Designing a minibinder against a Clostridiales transcriptional repressor

The chemical problem at this site is to cover a surface that is only partly greasy. Small nonpolar side chains and two tyrosines lie among charged groups on the target's helices, with loops alongside that expose polar backbone. A partner has to bury the nonpolar parts while replacing the hydrogen bonds it takes from water.

The target is a transcriptional repressor from a Clostridiales bacterium, possibly just one domain of it: MTKQQELITGIVNSSRNHPTAAEIYIEARQKMPSIAVGTVYRNLKLLTSSGEIRKLSFPGQPERYDRIEHPHGHLHCVACGGINDFEISPTLRDEILAHAGERVISCDVTINYICDECAVANENSANKKLKNYKRRL

The starting design is an 83-residue minibinder: RILELDPSGTPDRIFELEPGVTVSEFIFRLKDGSRIRLEVLIEDGEESFYVTSADDDEAEETELSEEDFLDLYRRLRELAANQ

A model of the two together, with the target as the first chain:
Amino acid sequence: MTKQQELITGIVNSSRNHPTAAEIYIEARQKMPSIAVGTVYRNLKLLTSSGEIRKLSFPGQPERYDRIEHPHGHLHCVACGGINDFEISPTLRDEILAHAGERVISCDVTINYICDECAVANENSANKKLKNYKRRL
Amino acid sequence: RILELDPSGTPDRIFELEPGVTVSEFIFRLKDGSRIRLEVLIEDGEESFYVTSADDDEAEETELSEEDFLDLYRRLRELAANQ
């Protein structure tokens, strides 16, 4: 890996807040002031493609980047865009992966929900989203 | 649009790249002297978004999604305001 790739990977792996490309760029500049903005965006694409980091994509939101080192799931609030990690037990992980056999490349688990803060703060909008979801069940 | 989210966010330059293609540019000058150029290209009513390092006219442009562009724009506005 290049010096720039090591820096970017380090920022992503040390973060627990799923940084966006812009946040990664701002932090990278503090450690490597000469780093070009395009370099950061291109390397995030390369590192994602190579499996060194994971990209989290949600409709209407900037891409976020996550570490690979500790398999986990994500709770994504569709109202505020907040993302929280949750642990996937080894038993649940094995059950999920068994559907694909032994040659699994990646597995992402995301639950789209409405967080407690958004449910209280925006009662009408949150209720509408829940009503629409329940209608499809 | 950026202007609706940040009324003080006027493009530094607006020009027609070719007939029917309008470009709006925002240039951020950072404390270390580097410049970052964000561009919105409008063609047939459709927007596309690009970023380059403005220090080199031959620097390659990187296309961004609208969401990534707006996030970067906001962060650069904050960074510039704090220096």

Nothing here is measured in a lab; every structure and every outcome comes from a computed prediction of the interface. Each trial edits the parent sequence, the best design up to that point, and all edits are in the binder.

1. S34F replaces a serine on the third strand that hydrogen-bonds to target R29. The variant is neither a better nor a poorer predicted binder, and the parent sequence stays. The ring gives up the hydrogen bond and rests against the target's own S34, perhaps an even trade.

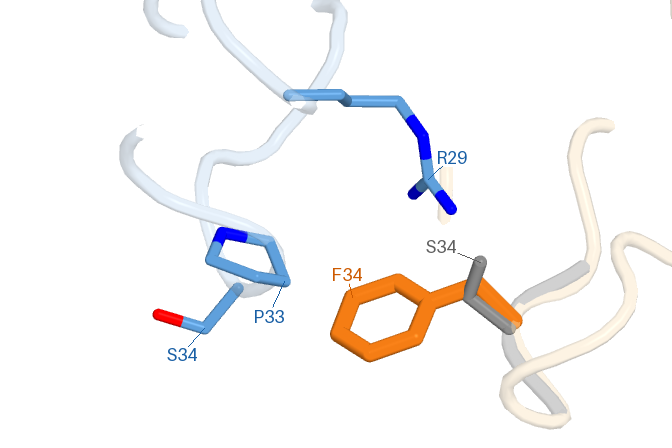
S34F near target R29, P33 and S34, with the old side chain gray, the new one orange and target residues blue. Only one of the repeated predictions is pictured each time, with dashes for its possible hydrogen bonds; the text follows the consensus of the predictions, so the two can differ.

2. E67H changes a helix glutamate lying against the target's G60, Q61 and P62 loop. The result is a comparable predicted binder and is not kept. Histidine touches the same three residues and adds a hydrogen bond to the G60 backbone, to no evident benefit. The negative charge seems dispensable.

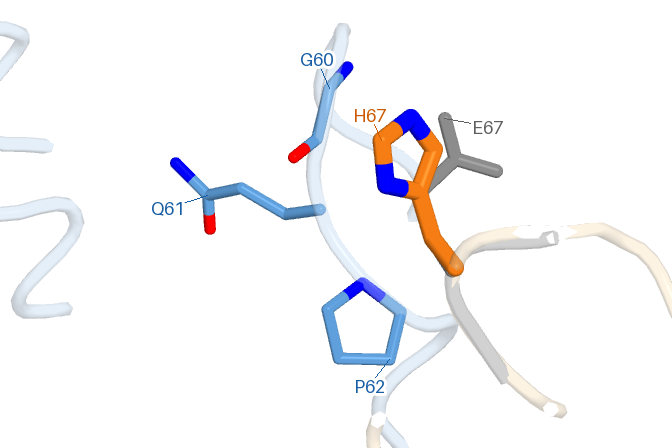
E67H beside target G60, Q61 and P62.

3. S34D+L76Y alters the serine bonded to target R29 and a helix leucine that only grazes target Y25. This is a far poorer predicted binder, with no reliable placement on the target. Aspartate might seem a natural partner for arginine, and tyrosine may be too bulky at 76, but the two effects cannot be separated.

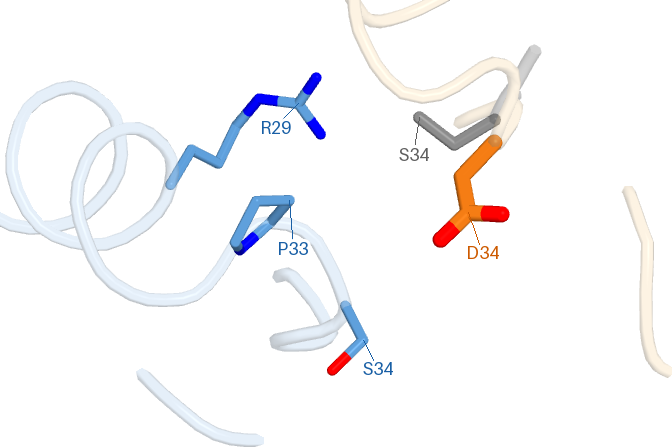
S34D near target R29, P33 and S34, overlaid on the parent's pose.

4. D71S+L72Q edits helix neighbours. D71 hydrogen-bonds to target T20 and touches P62, while L72 sits against target A22 and Y41. The pair makes a much poorer predicted binder whose position is uncertain. Shortening the aspartate or putting an amide on a nonpolar patch could each be responsible.

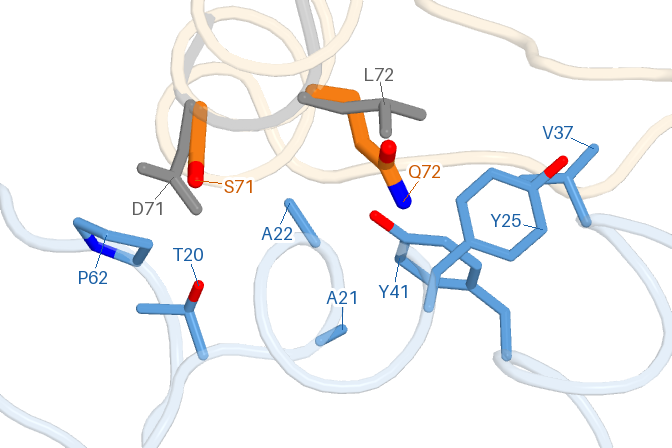
D71S+L72Q overlaid on the parent's pose, with target T20, A22, Y41 and P62.

5. D68M replaces a helix aspartate that touches target P62 and hydrogen-bonds to the backbone of E63. The variant is a far poorer predicted binder and finds no convincing pose. Methionine cannot match a carboxylate as a hydrogen-bond acceptor, so the backbone link probably matters.

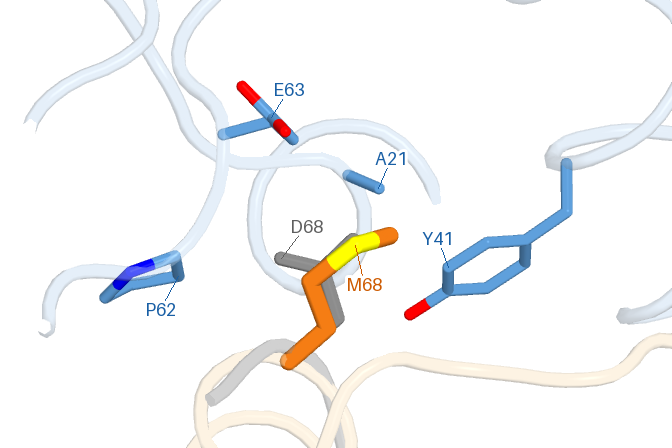
D68M overlaid on the parent's pose, with target Y41, P62 and E63.

6. L64R+D68E changes a loop leucine resting on target Y41 and lengthens the aspartate bonded to the E63 backbone. Together they give a much poorer predicted binder with no dependable pose. Glutamate may overreach, or arginine may bring charge into a nonpolar contact; either could suffice.

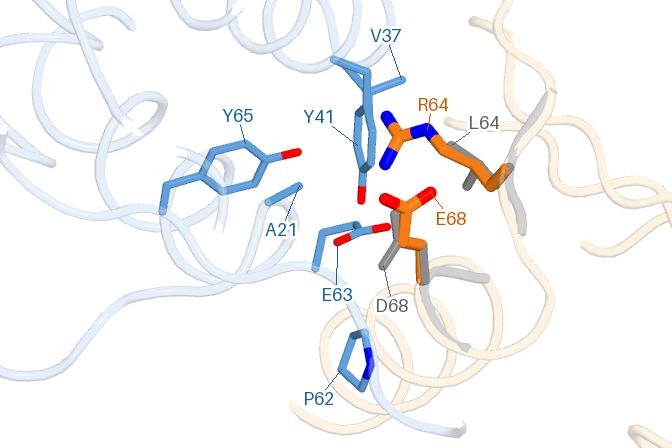
L64R+D68E overlaid on the parent's pose, with target V37, Y41, P62 and E63.

7. L72T edits only the leucine against target A22 and Y41. It is a far poorer predicted binder, and its placement is unresolved. Threonine is shorter, polar and less comfortable in a helix, which suggests that leucine's nonpolar reach is needed here.

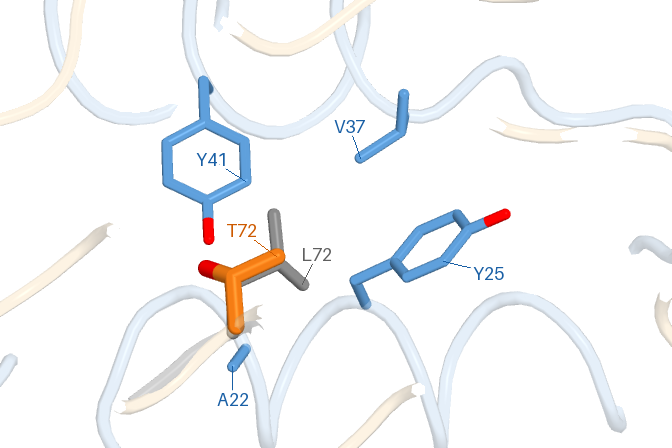
L72T overlaid on the parent's pose, with target A22, Y25, V37 and Y41.

8. D32M+E67A removes two carboxylates, one on a loop and salt-bridged to target R29, the other against target G60 through P62. The outcome is a much poorer predicted binder, without a trustworthy pose. Since histidine is tolerated at 67, the salt bridge is a suspect, though alanine also offers the target loop very little surface.

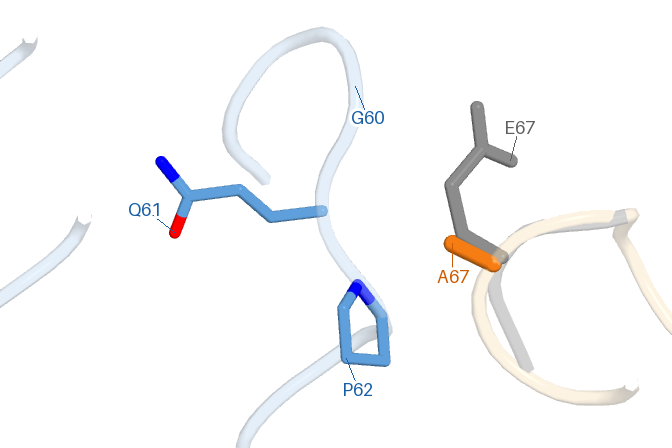
E67A overlaid on the parent's pose, with target G60, Q61 and P62.

9. L41M changes a third-strand leucine that makes no consistent contact with the target. The variant is a poorer predicted binder. Methionine does touch target Y41, but in a different binding pose, so the new contact may come at the expense of the original fit.

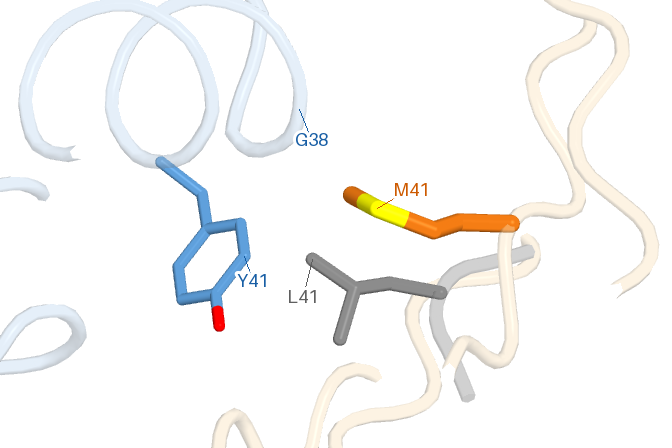
L41M near target G38 and Y41, with the old binder overlaid on the new pose.

10. D32I replaces only the aspartate paired with target R29. This is a far poorer predicted binder that cannot be placed with confidence. Isoleucine offers the arginine neither charge nor a hydrogen bond, supporting the idea that the salt bridge is an anchor.

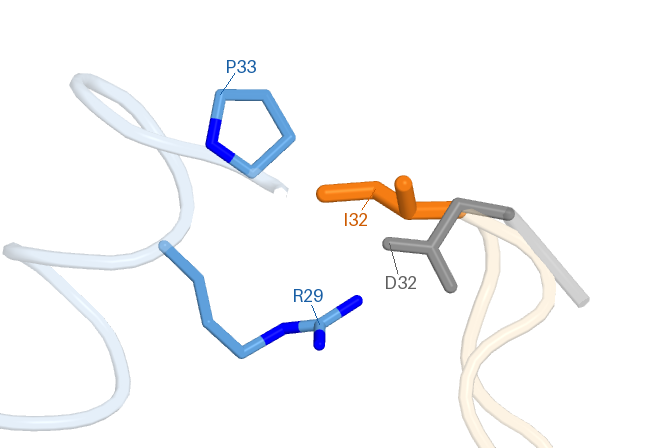
D32I overlaid on the parent's pose, with target R29 and P33.

11. L30Q+I36V alters two strand residues, L30 against target R29 and I36 against target Y25. A much poorer predicted binder results, with no credible pose. Both edits reduce nonpolar surface facing the same target helix, a plausible cause, although neither is isolated.

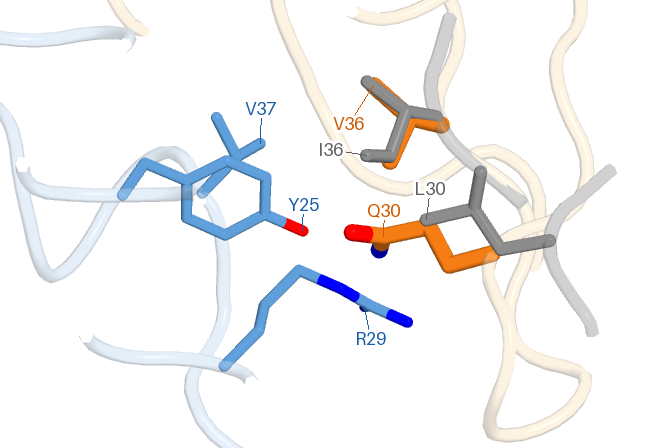
L30Q+I36V overlaid on the parent's pose, with target Y25, R29 and V37.

12. E67W substitutes tryptophan for the glutamate against target G60, Q61 and P62. It is a better predicted binder and becomes the parent sequence. The partners are unchanged, but a broad indole probably covers glycine backbone and a proline ring more fully than glutamate or the smaller histidine can.

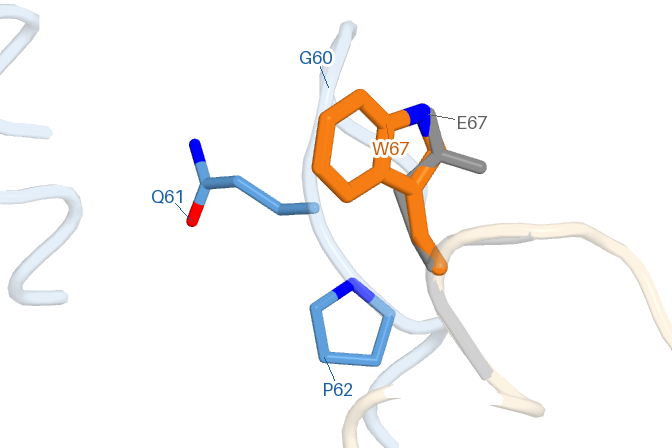
E67W beside target G60, Q61 and P62.

13. I36A trims the isoleucine that lies on target Y25. Compared with the new parent, it is a poorer predicted binder. Alanine loses Y25 and only brushes target V37. Binder L72 and L79 pick up target V37 and I26, respectively, but binder D68 now sits near the like charge of target E63. The added packing apparently fails to offset these costs.

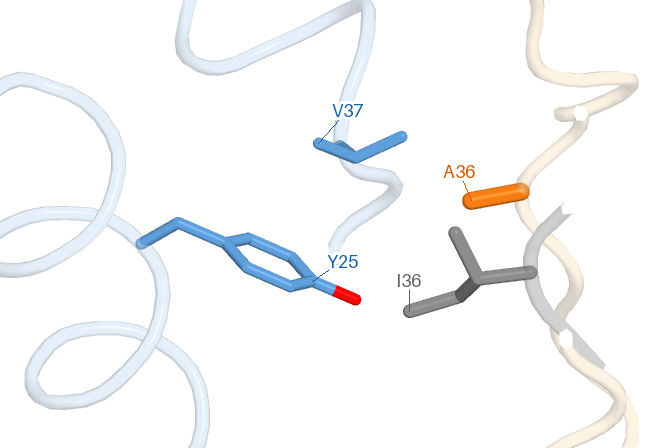
I36A near target Y25 and V37.

14. D32N+I36L neutralizes the partner of target R29 and reshapes the side chain on target Y25. The combination is a far poorer predicted binder. Asparagine still hydrogen-bonds to R29, and leucine touches both Y25 and V37, yet the pose shifts and binder L72 loses target Y41. Either the missing charge or the altered branching could be the cause.

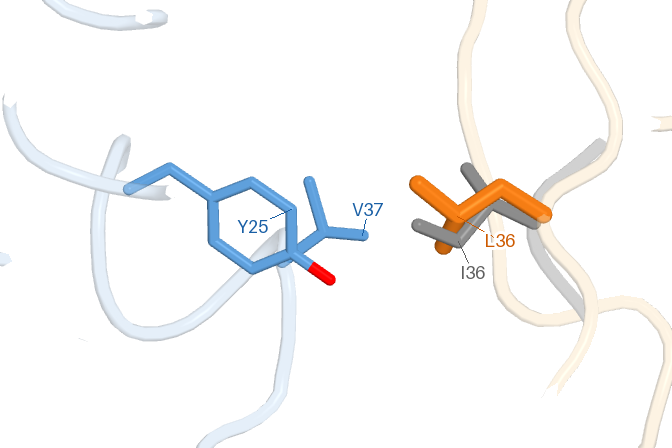
I36L near target Y25 and V37.

15. L64A shortens the loop leucine on target Y41. The variant is a much poorer predicted binder, with no well-defined pose. A lone methyl group presumably leaves the tyrosine ring uncovered.

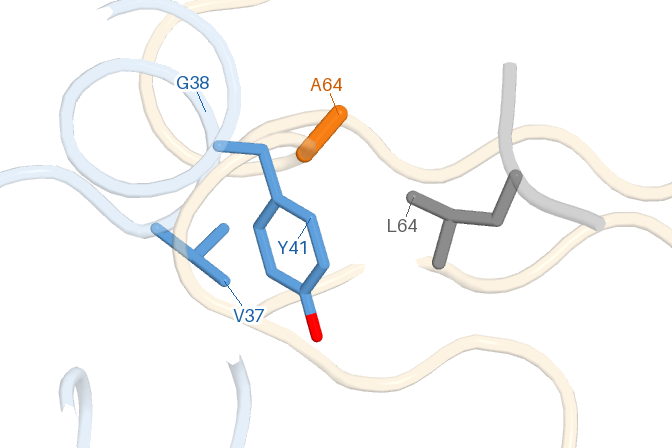
L64A overlaid on the parent's pose, with target V37, G38 and Y41.

16. D71T replaces the aspartate that hydrogen-bonds to target T20 and touches P62. This is a far poorer predicted binder. Threonine still contacts both residues, but the hydrogen bond is gone, and binder R75 no longer packs against target E23. A hydroxyl seems no substitute for the carboxylate.

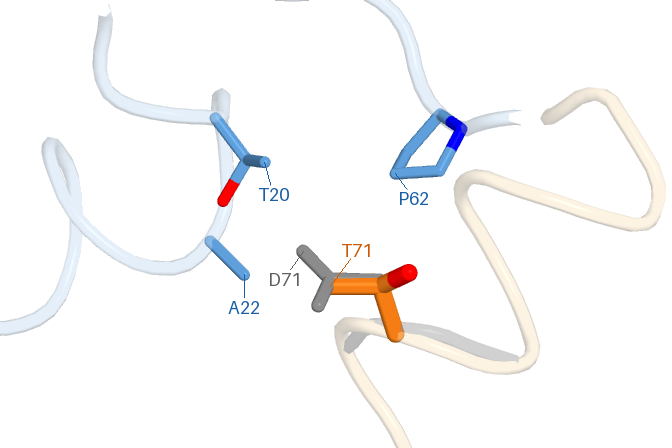
D71T near target T20, A22 and P62.

17. L64F puts an aromatic ring in place of the leucine on target Y41. It makes a much poorer predicted binder. Phenylalanine keeps that contact, but the pose moves, separating binder L72 from target Y41 and binder R75 from target A22. Taken with alanine, this suggests that size matters in both directions.

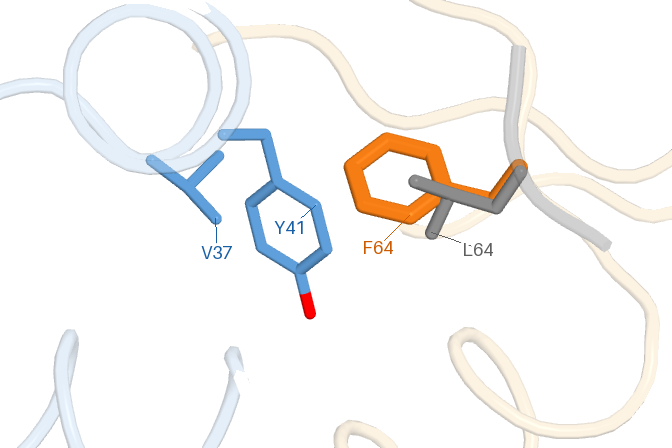
L64F near target V37 and Y41.

18. D71A+L72V shortens both the aspartate on target T20 and P62 and the leucine on target A22 and Y41. The result is a far poorer predicted binder, lacking any reliable pose. Valine is nonpolar but may fall short, and alanine cannot bond to T20. Both positions are sensitive to single edits, so neither can be singled out.

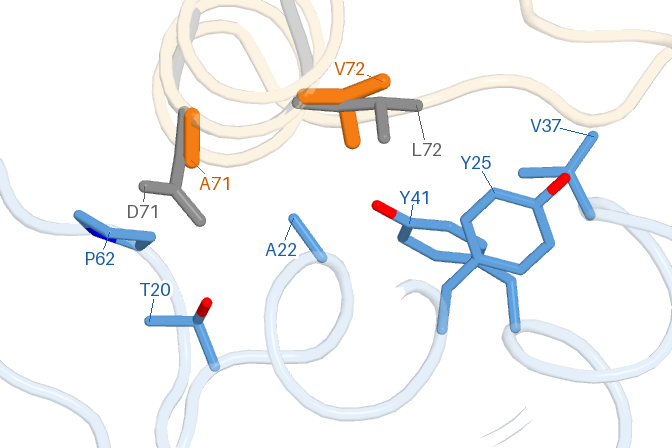
D71A+L72V overlaid on the parent's pose, with target T20, A22, Y41 and P62.

19. L30Y+R75H changes the strand leucine against target R29 and a helix arginine that touches target A22 and forms a salt bridge with E23. The variant is a better predicted binder and takes over as the parent sequence. Tyrosine stays on R29, while histidine keeps A22 and E23 without the salt bridge. Binder L72 gains target V37, and binder L79 gains target I26 and R29. The ring may suit arginine's flat guanidinium, and the shorter histidine may let the helix settle closer, but the credit cannot be divided.

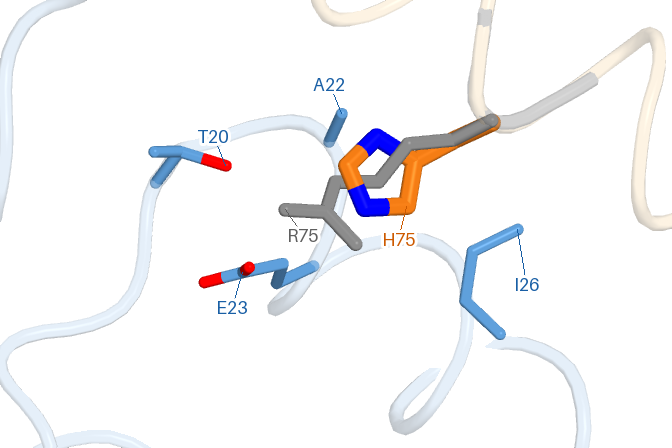
R75H near target T20, A22, E23 and I26.

The best design overall carries L30Y+E67W+R75H. It is a far better predicted binder than the start, with a confidently modelled interface.

Its sequence is: RILELDPSGTPDRIFELEPGVTVSEFIFRYKDGSRIRLEVLIEDGEESFYVTSADDDEAEETELSEWDFLDLYRHLRELAANQ

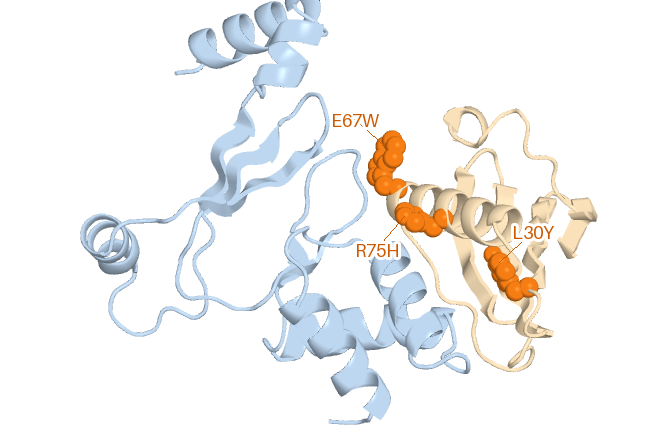
The final complex, with the target pale blue, the binder pale orange and side chains changed from the start as orange spheres.

For this target, the predictions favor closely fitted nonpolar side chains framed by three aspartates. Binder D32 pairs with target R29, D68 bonds to the E63 backbone and D71 bonds to T20. Leucines at binder positions 64 and 72 cover target Y41, with L72 also reaching A22 and V37, and isoleucine at 36 covers Y25. Tryptophan at 67 suits the target's G60 to P62 loop. Tyrosine at 30 and histidine at 75 are favored as a pair, facing target R29 and A22/E23, respectively.

The predictions argue against replacing those aspartates, shrinking the side chains at 36, 64 or 72, or enlarging the one at 64. They also discourage extra contacts that come with a displaced pose, since every variant reported to shift is a poorer predicted binder.